The target is the protein component of ribonuclease P from Gammaproteobacteria.

Target sequence: MNRESRQKDDAKDGDGKPSRSFPRARRLLRTRDYARVFKNPRRSSDRYFTVLARTRTSFLPDGPNAPRLGLAIAKKQLRRAVDRNRVKRLVREYFRSEVLPIDHSPQDYVVMARSAVREASNTQLRTSLAEHFERLRRRSPSDTQGPVA

Starting nanobody (VHH), numbered sequentially along the chain: QVQLQESGGGLVQPGGSLRLSCAASGFTSDILRMGWFRQAPGKEREFVAASTLIFGITNYADSVKGRFTISTDNAKNTVYLQMNSLNSGDTAVYYCAAMLLFSPSKTTKGTYDYWGQGTQVTVSS

Predicted complex (target, then binder):
């Protein structure tokens, strides 16, 4: 069964052109938002991406009950700005079109890219993102720290 | 051989300072995040501080905020913990931990993939 709806919003690029389908409320804008995700995330990774997720525990009635996206693309992985901007646009477009329409949970996501994305087709990257977001949406992993090694 | 090696522990008087180091060696994948945990006798291991190596994004436990400072040296895969204004509540074994950018296994069992052996910090009057 296909659990992701085929409903798509007309998402717009949020970098240089504001969009109603990807407003600031759907972005991780502050360092503290990133820090909260990095503290104890659920993680999915492959050769192209690492995607972190963390559920917001403060579920206030006046806040949006929707996922948010942050991007952390290191220059060490992608030296050229054109390569970083391509990946940022692709991830934002994927999030707007494939995640926001069907996911109404209070999840914060951070997407990081590896250098292999430079040589990958858009189809390969979208397939990778689909697997990561599906895995992270379905799972409720334990937050228990491992024992001392 | 993958290793996390802590150093800088010891005995210190209340109000004193120590600087812990953790050097990562033998890693074939990039390290995303390194951090410190501690365990006092008879207590559960607790989070102290952590930082991403590239992005400089830090977290501190409330009990150490303002007294401890985490810093990193990306070139050496090393994390430091500057501990100031130490009190007896800080006495514990301090463990270094590392989270890889690329998980070594599809099975995600915890947040951190590797752990050090620990270094003792003792604050006594």
């Amino acid at each position: 069964m296909n659990r992701e709806s085929r409903q798509k919003d007309d998402a717009k690029d949020g970098d240089g052109k504001p969009s109603r389908s990807f407003p600031r409320a759907r972005r991780l804008l502050r360092t503290r938002d990133y820090a909260r995700v990095f503290k104890n995330p659920r993680r999915s990774s492959d050769r192209y991406f690492t995607v972190l997720a963390r559920t917001r525990t403060s579920f206030l009635p006046d806040g949006p009950n929707a996922p948010r996206l942050g991007l952390a693309i290191a220059k060490k992985q992608l030296r050229r700005a054109v390569d970083r901007n391509r990946v940022k646009r692709l991830v934002r477009e994927y999030f707007r079109s494939e995640v926001l329409p069907i996911d109404h949970s209070p999840q914060d996501y951070v997407v990081m890219a590896r250098s292999a994305v430079r040589e990958a087709s858009n189809t390969q990257l979208r397939t990778s993102l689909a697997e990561h977001f599906e895995r992270l949406r379905r799972r409720s992993p334990s937050d228990t720290q491992g024992p001392v090694a | 051989q993958v290793q996390l090696q802590e150093s800088g522990g010891g005995l210190v008087q209340p109000g004193g300072s120590l600087r812990l180091s953790c050097a990562a060696s033998g890693f074939t994948s990039d390290i995303l995040r390194m951090g410190w945990f501690r365990q006092a006798p008879g207590k559960e291991r607790e989070f102290v501080a952590a930082s991403t190596l590239i992005f400089g994004i830090t977290n501190y436990a409330d009990s150490v905020k303002g007294r401890f400072t985490i810093s990193t040296d990306n070139a050496k895969n090393t994390v430091y913990l500057q501990m100031n204004s130490l009190n007896s509540g800080d006495t514990a074994v301090y463990y270094c931990a590392a989270m890889l950018l690329f998980s070594p296994s599809k099975t995600t069992k915890g947040t951190y993939d590797y752990w050090g052996q620990g270094t003792q910090v003792t604050v006594s009057s």

Every structure and outcome described here is a computational prediction, not a measurement.

The first trial makes the replacements Ser29Asp/Ser103Ile, and the modelled interface improves. Position 29, in the binder's CDR1, has no steady contact with the target as either serine or aspartate. In CDR3, Ser103 only grazes target Arg43 and Ser45, whereas Ile103 forms a backbone hydrogen bond to Ser45. The branched side chain may steady the loop, and the added negative charge may suit this basic target, but their contributions cannot be separated. The variant becomes the template, the best design so far and the basis for further replacements.

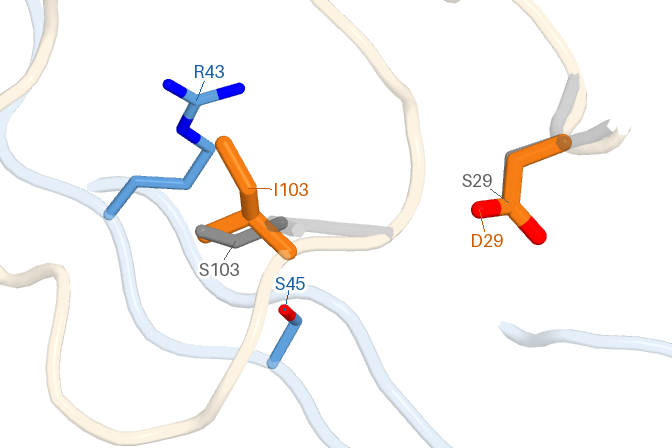
Close-up of Ser103Ile and Ser29Asp with target Arg43 and Ser45, showing old side chains in gray, new ones in orange and target residues in blue. Each close-up shows one of several predicted models, with close polar atoms joined by dashes; the discussion ignores those that don't recur across predictions.

With Leu100Pro/Thr108Gly, both in CDR3, the design ranks lower. Leu100 makes a backbone hydrogen bond to target Arg43, a residue that Pro100 merely brushes. Proline has no amide hydrogen and restricts the backbone, so it plausibly disrupts this pairing. Gly108 also gives up the threonine's faint contact with target Arg42 and Arg43. Binder Asp30 gains packing against target Lys76, but the template is kept.

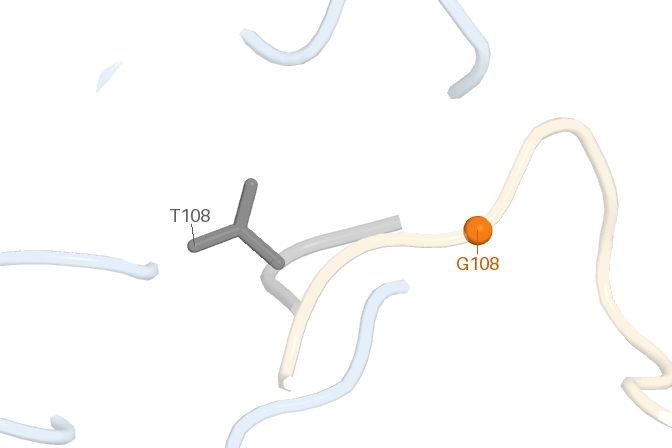
Close-up of Thr108Gly, with the old binder laid onto the new pose and no target residue near enough to draw.

The predicted effect of Leu101Ile/Thr107Arg, also in CDR3, is negative. Ile101 retains the backbone hydrogen bond to target Thr50 but loses the leucine's packing on target Met112, perhaps because isoleucine branches closer to the backbone. Arg107 makes only marginal contact and brings positive charge near target Arg42 and Arg43. The pose shifts, and binder Thr111 now packs on target Asn40. Either replacement could be responsible, and neither is adopted.

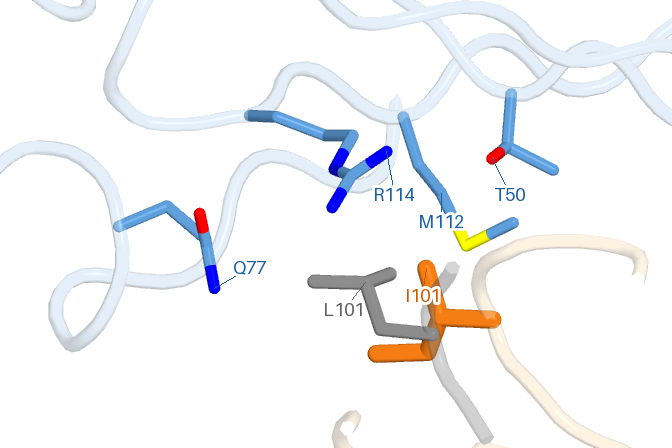
Close-up of Leu101Ile with target Thr50, Gln77, Met112 and Arg114.

Leu100Arg/Ser105Ile makes the nanobody much less likely to bind, by the model. No reliable pose emerges, so there are no new contacts to inspect. In the template, the backbone of Leu100 bonds to target Arg43, while Ser105 lies at the fringe of target Ser45 and Arg135. An arginine beside Arg43 could be repelled, and a bulky isoleucine could crowd a polar spot, but both explanations are conjecture. The pair is dropped.

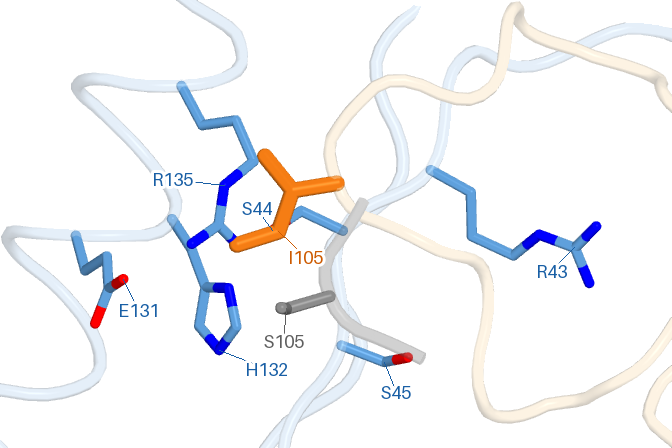
Close-up of Ser105Ile, laid onto the earlier design's pose, with target Arg43, Ser44, Ser45, Glu131, His132 and Arg135.

Under the single CDR2 replacement Asn59Asp, the modelled interaction gets weaker. Asn59 hydrogen-bonds to the backbone of target Ala35 and packs against Ala35 and Lys39. Asp59 trades these contacts for a salt bridge with Lys39, while binder Ile57 and Ile103 pick up packing on target Thr31 and Arg43, respectively. Aspartate lacks the amide group that can donate a hydrogen bond to a backbone carbonyl, and an exposed salt bridge is apparently poor compensation. Asn59 stays.

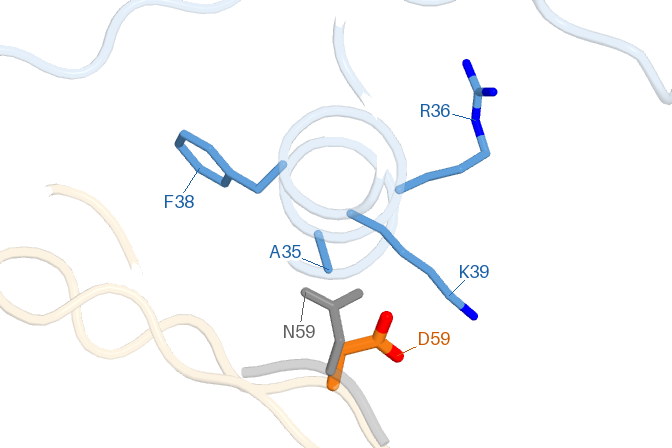
Close-up of Asn59Asp with target Ala35, Arg36, Phe38 and Lys39.

The CDR3 pair Leu101Arg/Gly110Asn ranks far lower. The model cannot place this variant with confidence. In the template, Leu101 bonds through its backbone to target Thr50 and rests on Met112, and Gly110 makes a main-chain hydrogen bond with target Pro41. Arginine would put a charge against a nonpolar patch near target Arg114, and asparagine would add a side chain where the two backbones meet. Either could unsettle the loop, and the template is unchanged.

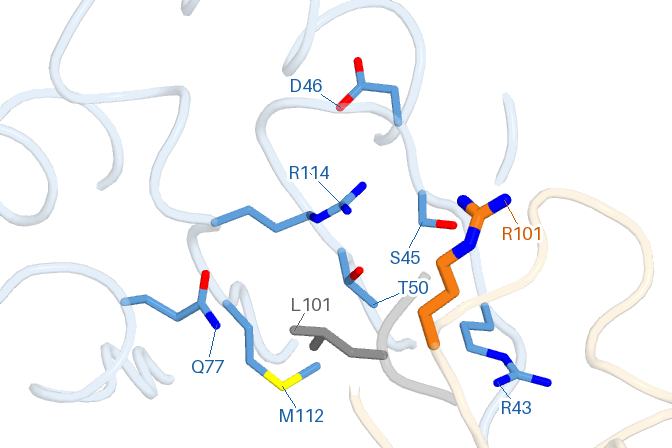
Close-up of Leu101Arg, laid onto the earlier design's pose, with target Arg43, Ser45, Asp46, Thr50, Gln77, Met112 and Arg114.

Thr58Glu, in CDR2, leaves the modelled interface essentially as it was. Threonine and glutamate alike only skim target Ala35. The new carboxylate finds no partner, which suggests that negative charge at this position offers little even against a basic target. The replacement is not carried forward.

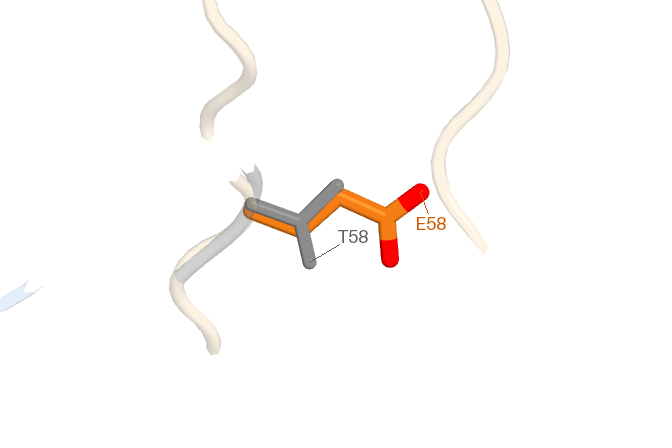
Close-up of Thr58Glu, with no target residue near enough to draw.

For Arg33Ser/Ile57Val, the predicted effect is about neutral. Arg33, in CDR1, packs on target Phe38 and hydrogen-bonds to its backbone, whereas Ser33 makes no steady contact. In CDR2, Val57 keeps the isoleucine's packing on target Ala35 and Phe38 but no longer reaches Tyr34. Binder Ile103 and Thr111 gain packing on target Arg43 and Asn40, respectively. These gains, or the removal of a positive charge, may offset the losses. The template remains in place.

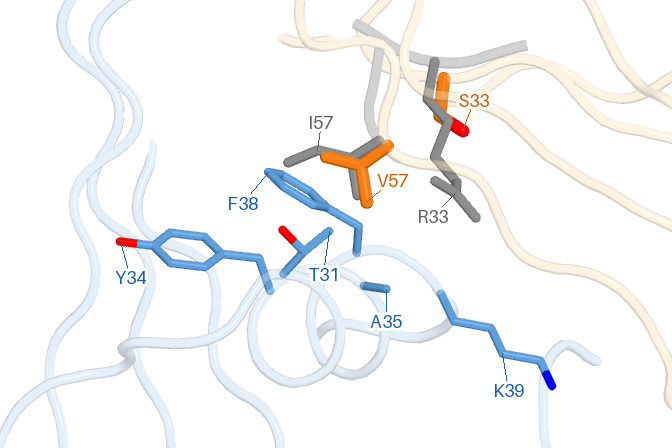
Close-up of Ile57Val and Arg33Ser with target Thr31, Tyr34, Ala35, Phe38 and Lys39.

With Thr58Lys/Gly110Asn, the modelled interface deteriorates sharply. Lys58 stays as peripheral to target Ala35 as the threonine. Asn110 loses the glycine's main-chain hydrogen bond with target Pro41 and has only a glancing contact with Arg43. Both variants containing Asn110 fare very poorly, which suggests that CDR3 needs the small size or flexibility of glycine here, although the lysine's charge may also contribute. Both replacements are set aside.

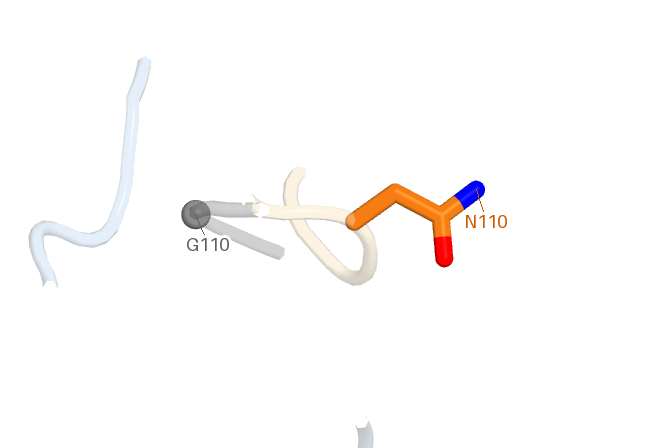
Close-up of Gly110Asn, with the old binder laid onto the new pose and no target residue near enough to draw.

The trial of Leu32Ile/Phe102Tyr makes the modelled interaction stronger. In CDR1, Ile32 keeps the leucine's contact with target Met112 and lets go of Phe38. In CDR3, Phe102 packs only on target Arg114 in the template, while Tyr102 also lies against Ser45 and Asp46. A ring bearing a hydroxyl plausibly suits these polar neighbours. Binder Ile54 gains packing on target Lys76, and binder Leu101 on target Gln77 and Arg114, although the backbone bond from Ile103 to target Ser45 disappears. The credit belongs to the pair, and this variant becomes the template.

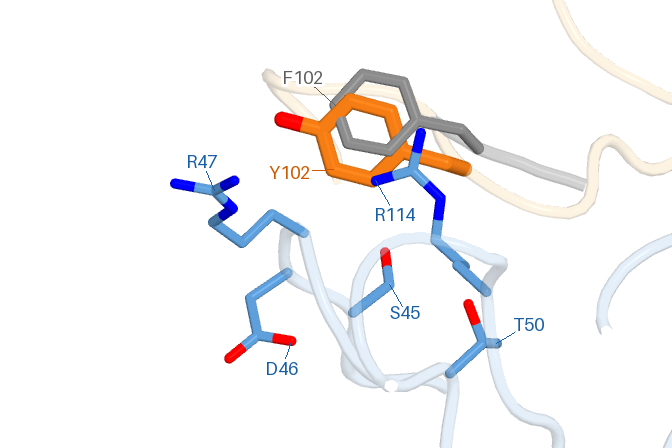
Close-up of Phe102Tyr with target Ser45, Asp46, Arg47, Thr50 and Arg114.

Arg33Tyr/Ile57Thr has a strongly negative predicted effect. Tyr33 packs on target Phe38 and Lys39 but lacks the arginine's hydrogen bond to the Phe38 backbone. Thr57 leaves the patch of target Tyr34, Ala35 and Phe38 for Thr31, as might be expected of a polar side chain in a hydrophobic site. The pose shifts, with binder Phe55 moving from target Ala74 to Tyr34. Binder Ile54 loses target Lys76, and binder Asn59 loses its bond to target Ala35. The disturbance thus spreads across CDR2, and the variant is discarded.

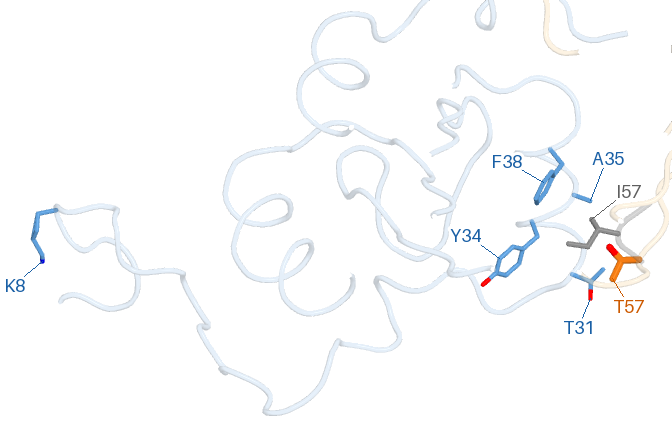
Close-up of Ile57Thr with target Lys8, Thr31, Tyr34, Ala35 and Phe38.

After Arg33Thr/Thr52Asn, the design ranks much lower. Thr33 hardly reaches target Phe38 and makes no hydrogen bond to it. Asn52, in CDR2, still packs on that ring, but with a more polar side chain. Binder Phe55 slides from target Ala74 to Phe38, binder Ile57 exchanges target Tyr34 for Thr31, and binder Ile54 loses target Lys76. Since serine at position 33 was tolerated in an earlier pair, the missing arginine contacts seem insufficient to explain this, and the rearranged CDR2 packing may matter too. The template stands.

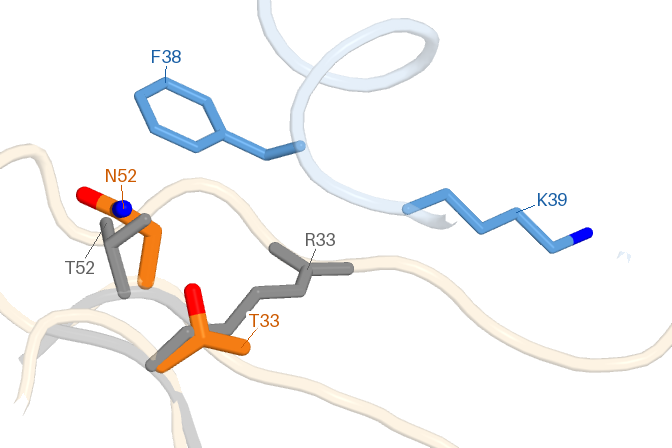
Close-up of Arg33Thr and Thr52Asn with target Phe38 and Lys39.

Asp30Leu, alone in CDR1, makes the modelled interaction much weaker. Asp30 forms a salt bridge with target Lys76 and a hydrogen bond with Gln77. Leucine can make neither and simply packs on Gln77. A new hydrogen bond from binder Asn74 to target Lys76, and packing of binder Ile103 on target Arg43, do not make up the difference. The carboxylate appears to be an important anchor, and it is retained.

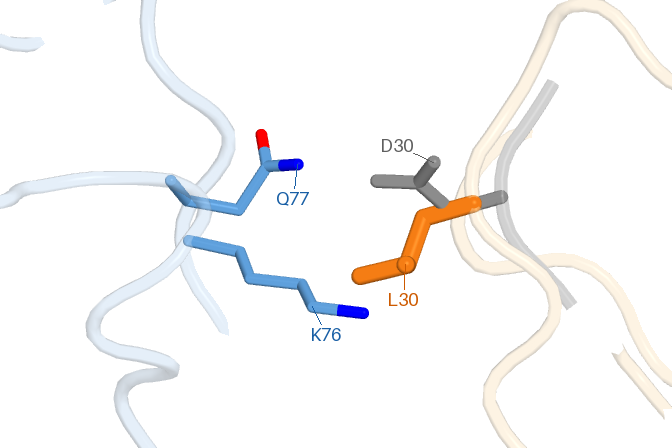
Close-up of Asp30Leu with target Lys76 and Gln77.

The CDR2 pair Ile54Asn/Asn59Tyr leaves the design less likely to bind, by the model. Ile54 packs on target Ala74 and Lys76, while the polar Asn54 scarcely meets them. Tyr59 preserves the hydrogen bond to the target Ala35 backbone and the packing on Ala35 and Lys39. Around it, binder Arg33 shifts toward target Lys39 as binder Phe55 gains Phe38, and binder Phe47 and Thr111 lose their packing on target Lys39 and Pro41, respectively. Lost hydrophobic contact at 54 and the bulk of the ring at 59 are both possible causes. Neither replacement is kept.

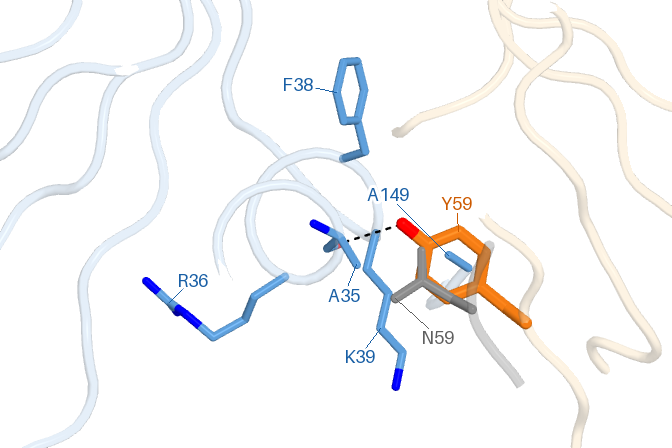
Close-up of Asn59Tyr with target Ala35, Arg36, Phe38, Lys39 and Ala149.

With Asp113Gly in CDR3, the modelled interface deteriorates greatly. The aspartate's salt bridge with target Arg43 vanishes, and glycine offers no steady contact in return. Binder Thr111 also loses its hydrogen bond to target Asn40, while binder Ile103 gains packing on Arg43. The charge pair probably helps hold this end of the loop against the target, and glycine may loosen it further. Asp113 stays in the template.

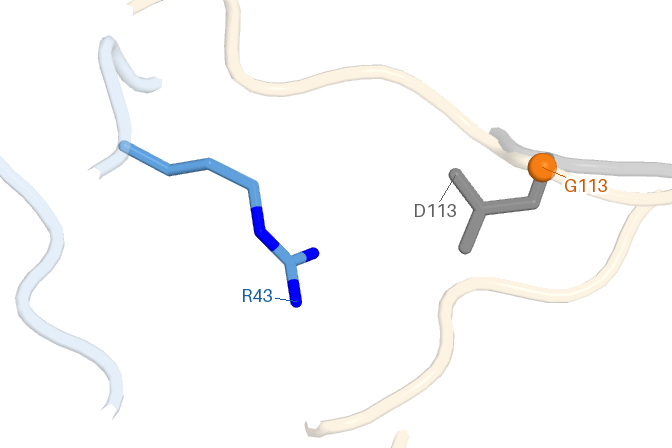
Close-up of Asp113Gly with target Arg43.

Thr58Leu/Thr108Val ranks about level with the template. Leu58, like every residue tried at this CDR2 position, has little contact with target Ala35. In CDR3, Val108 packs on target Arg42, Arg135 and Leu136, where threonine only grazed Arg43. The extra nonpolar contact brings no evident benefit, perhaps because it lies at the edge of the interface, and the pair is not adopted.

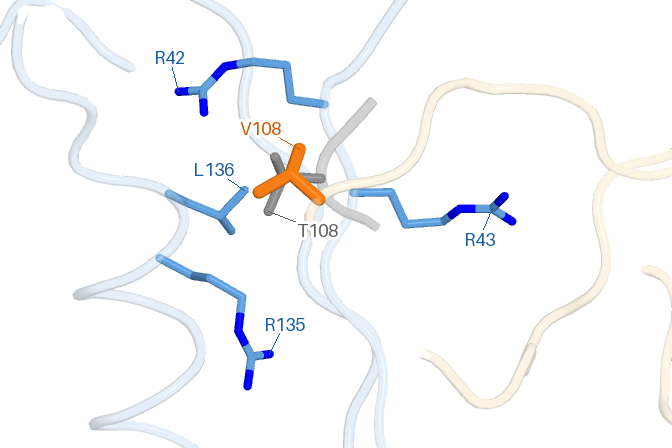
Close-up of Thr108Val with target Arg42, Arg43, Arg135 and Leu136.

For Arg33Thr/Tyr102Phe, the predicted effect is severely negative. No dependable pose is found. The replacements remove the arginine that engages target Phe38 and the hydroxyl of the ring lying against target Ser45, Asp46 and Arg114. Phe102 was compatible with a defined pose in earlier designs, while both variants with Thr33 do very badly. Suspicion therefore falls on the threonine, though it is never tested alone. The template is unchanged.

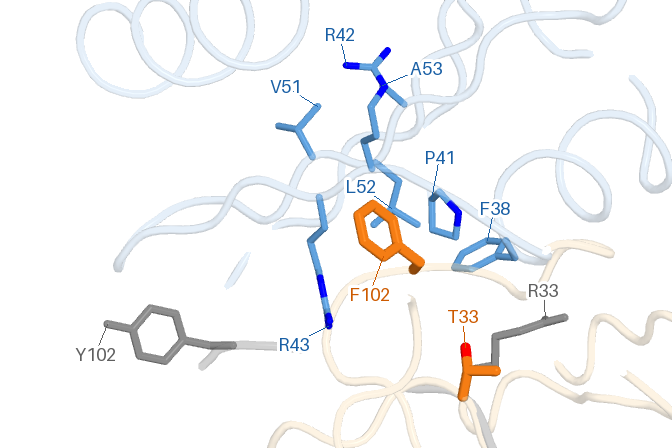
Close-up of Tyr102Phe and Arg33Thr, laid onto the earlier design's pose, with target Phe38, Pro41, Arg42, Arg43, Val51, Leu52 and Ala53.

With the single CDR1 replacement Arg33Gln, the design ranks higher. Gln33 packs on target Phe38 and hydrogen-bonds to its backbone just as arginine does, so the contacts alone do not explain the gain. A reasonable inference is that glutamine keeps enough reach and a hydrogen-bond donor while shedding a positive charge near target Lys39. This would also fit the neutral result with serine, which gave up both charge and contacts. The replacement is carried forward.

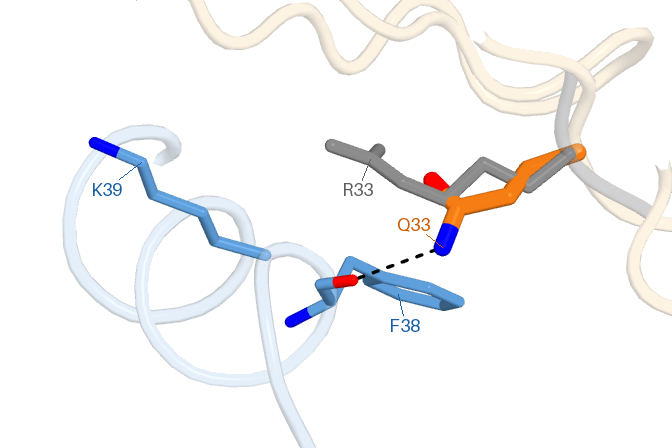
Close-up of Arg33Gln with target Phe38 and Lys39.

This variant is the best design overall. It carries Ser29Asp/Leu32Ile/Arg33Gln/Phe102Tyr/Ser103Ile, ranks far higher than the starting nanobody and has a confidently predicted interface, in which binder Asp29 now forms a salt bridge with target Arg114.

Final sequence: QVQLQESGGGLVQPGGSLRLSCAASGFTDDIIQMGWFRQAPGKEREFVAASTLIFGITNYADSVKGRFTISTDNAKNTVYLQMNSLNSGDTAVYYCAAMLLYIPSKTTKGTYDYWGQGTQVTVSS

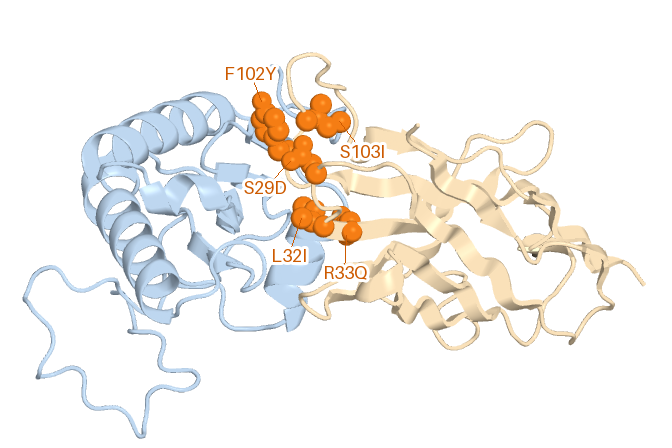
The whole final complex, with the target in pale blue, the binder in pale orange and the side chains that differ from the start as orange spheres.

Against this target, the predictions favor a binder with well-placed acidic side chains. The clearest are Asp30, facing target Lys76 and Gln77, and Asp113, facing target Arg43, since replacing either alone is very costly. Negative charge is not useful everywhere, as it changes little at binder position 58 and does harm at 59.

Around target Tyr34 to Lys39, the favored binder has neutral hydrogen-bond donors, Gln33 and Asn59, directed at the target backbone, with Thr52 and a hydrophobic residue at 57 against target Phe38. Nonpolar Ile54 and Phe55 cover target Ala74, while Ile32 and Leu101 cover target Met112. The aromatic Tyr102 lies against target Ser45, Asp46 and Arg114. CDR3 also depends on its main chain, with Leu100 and Gly110 bonded to target Arg43 and Leu101 to target Thr50.

The predictions argue against adding arginine to CDR3, proline at 100, asparagine in place of Gly110, threonine or tyrosine at 33, and more polar side chains at 52, 54 or 57. These cautions come from paired replacements, so they are less certain than the case for Asp30, Gln33, Asn59 and Asp113.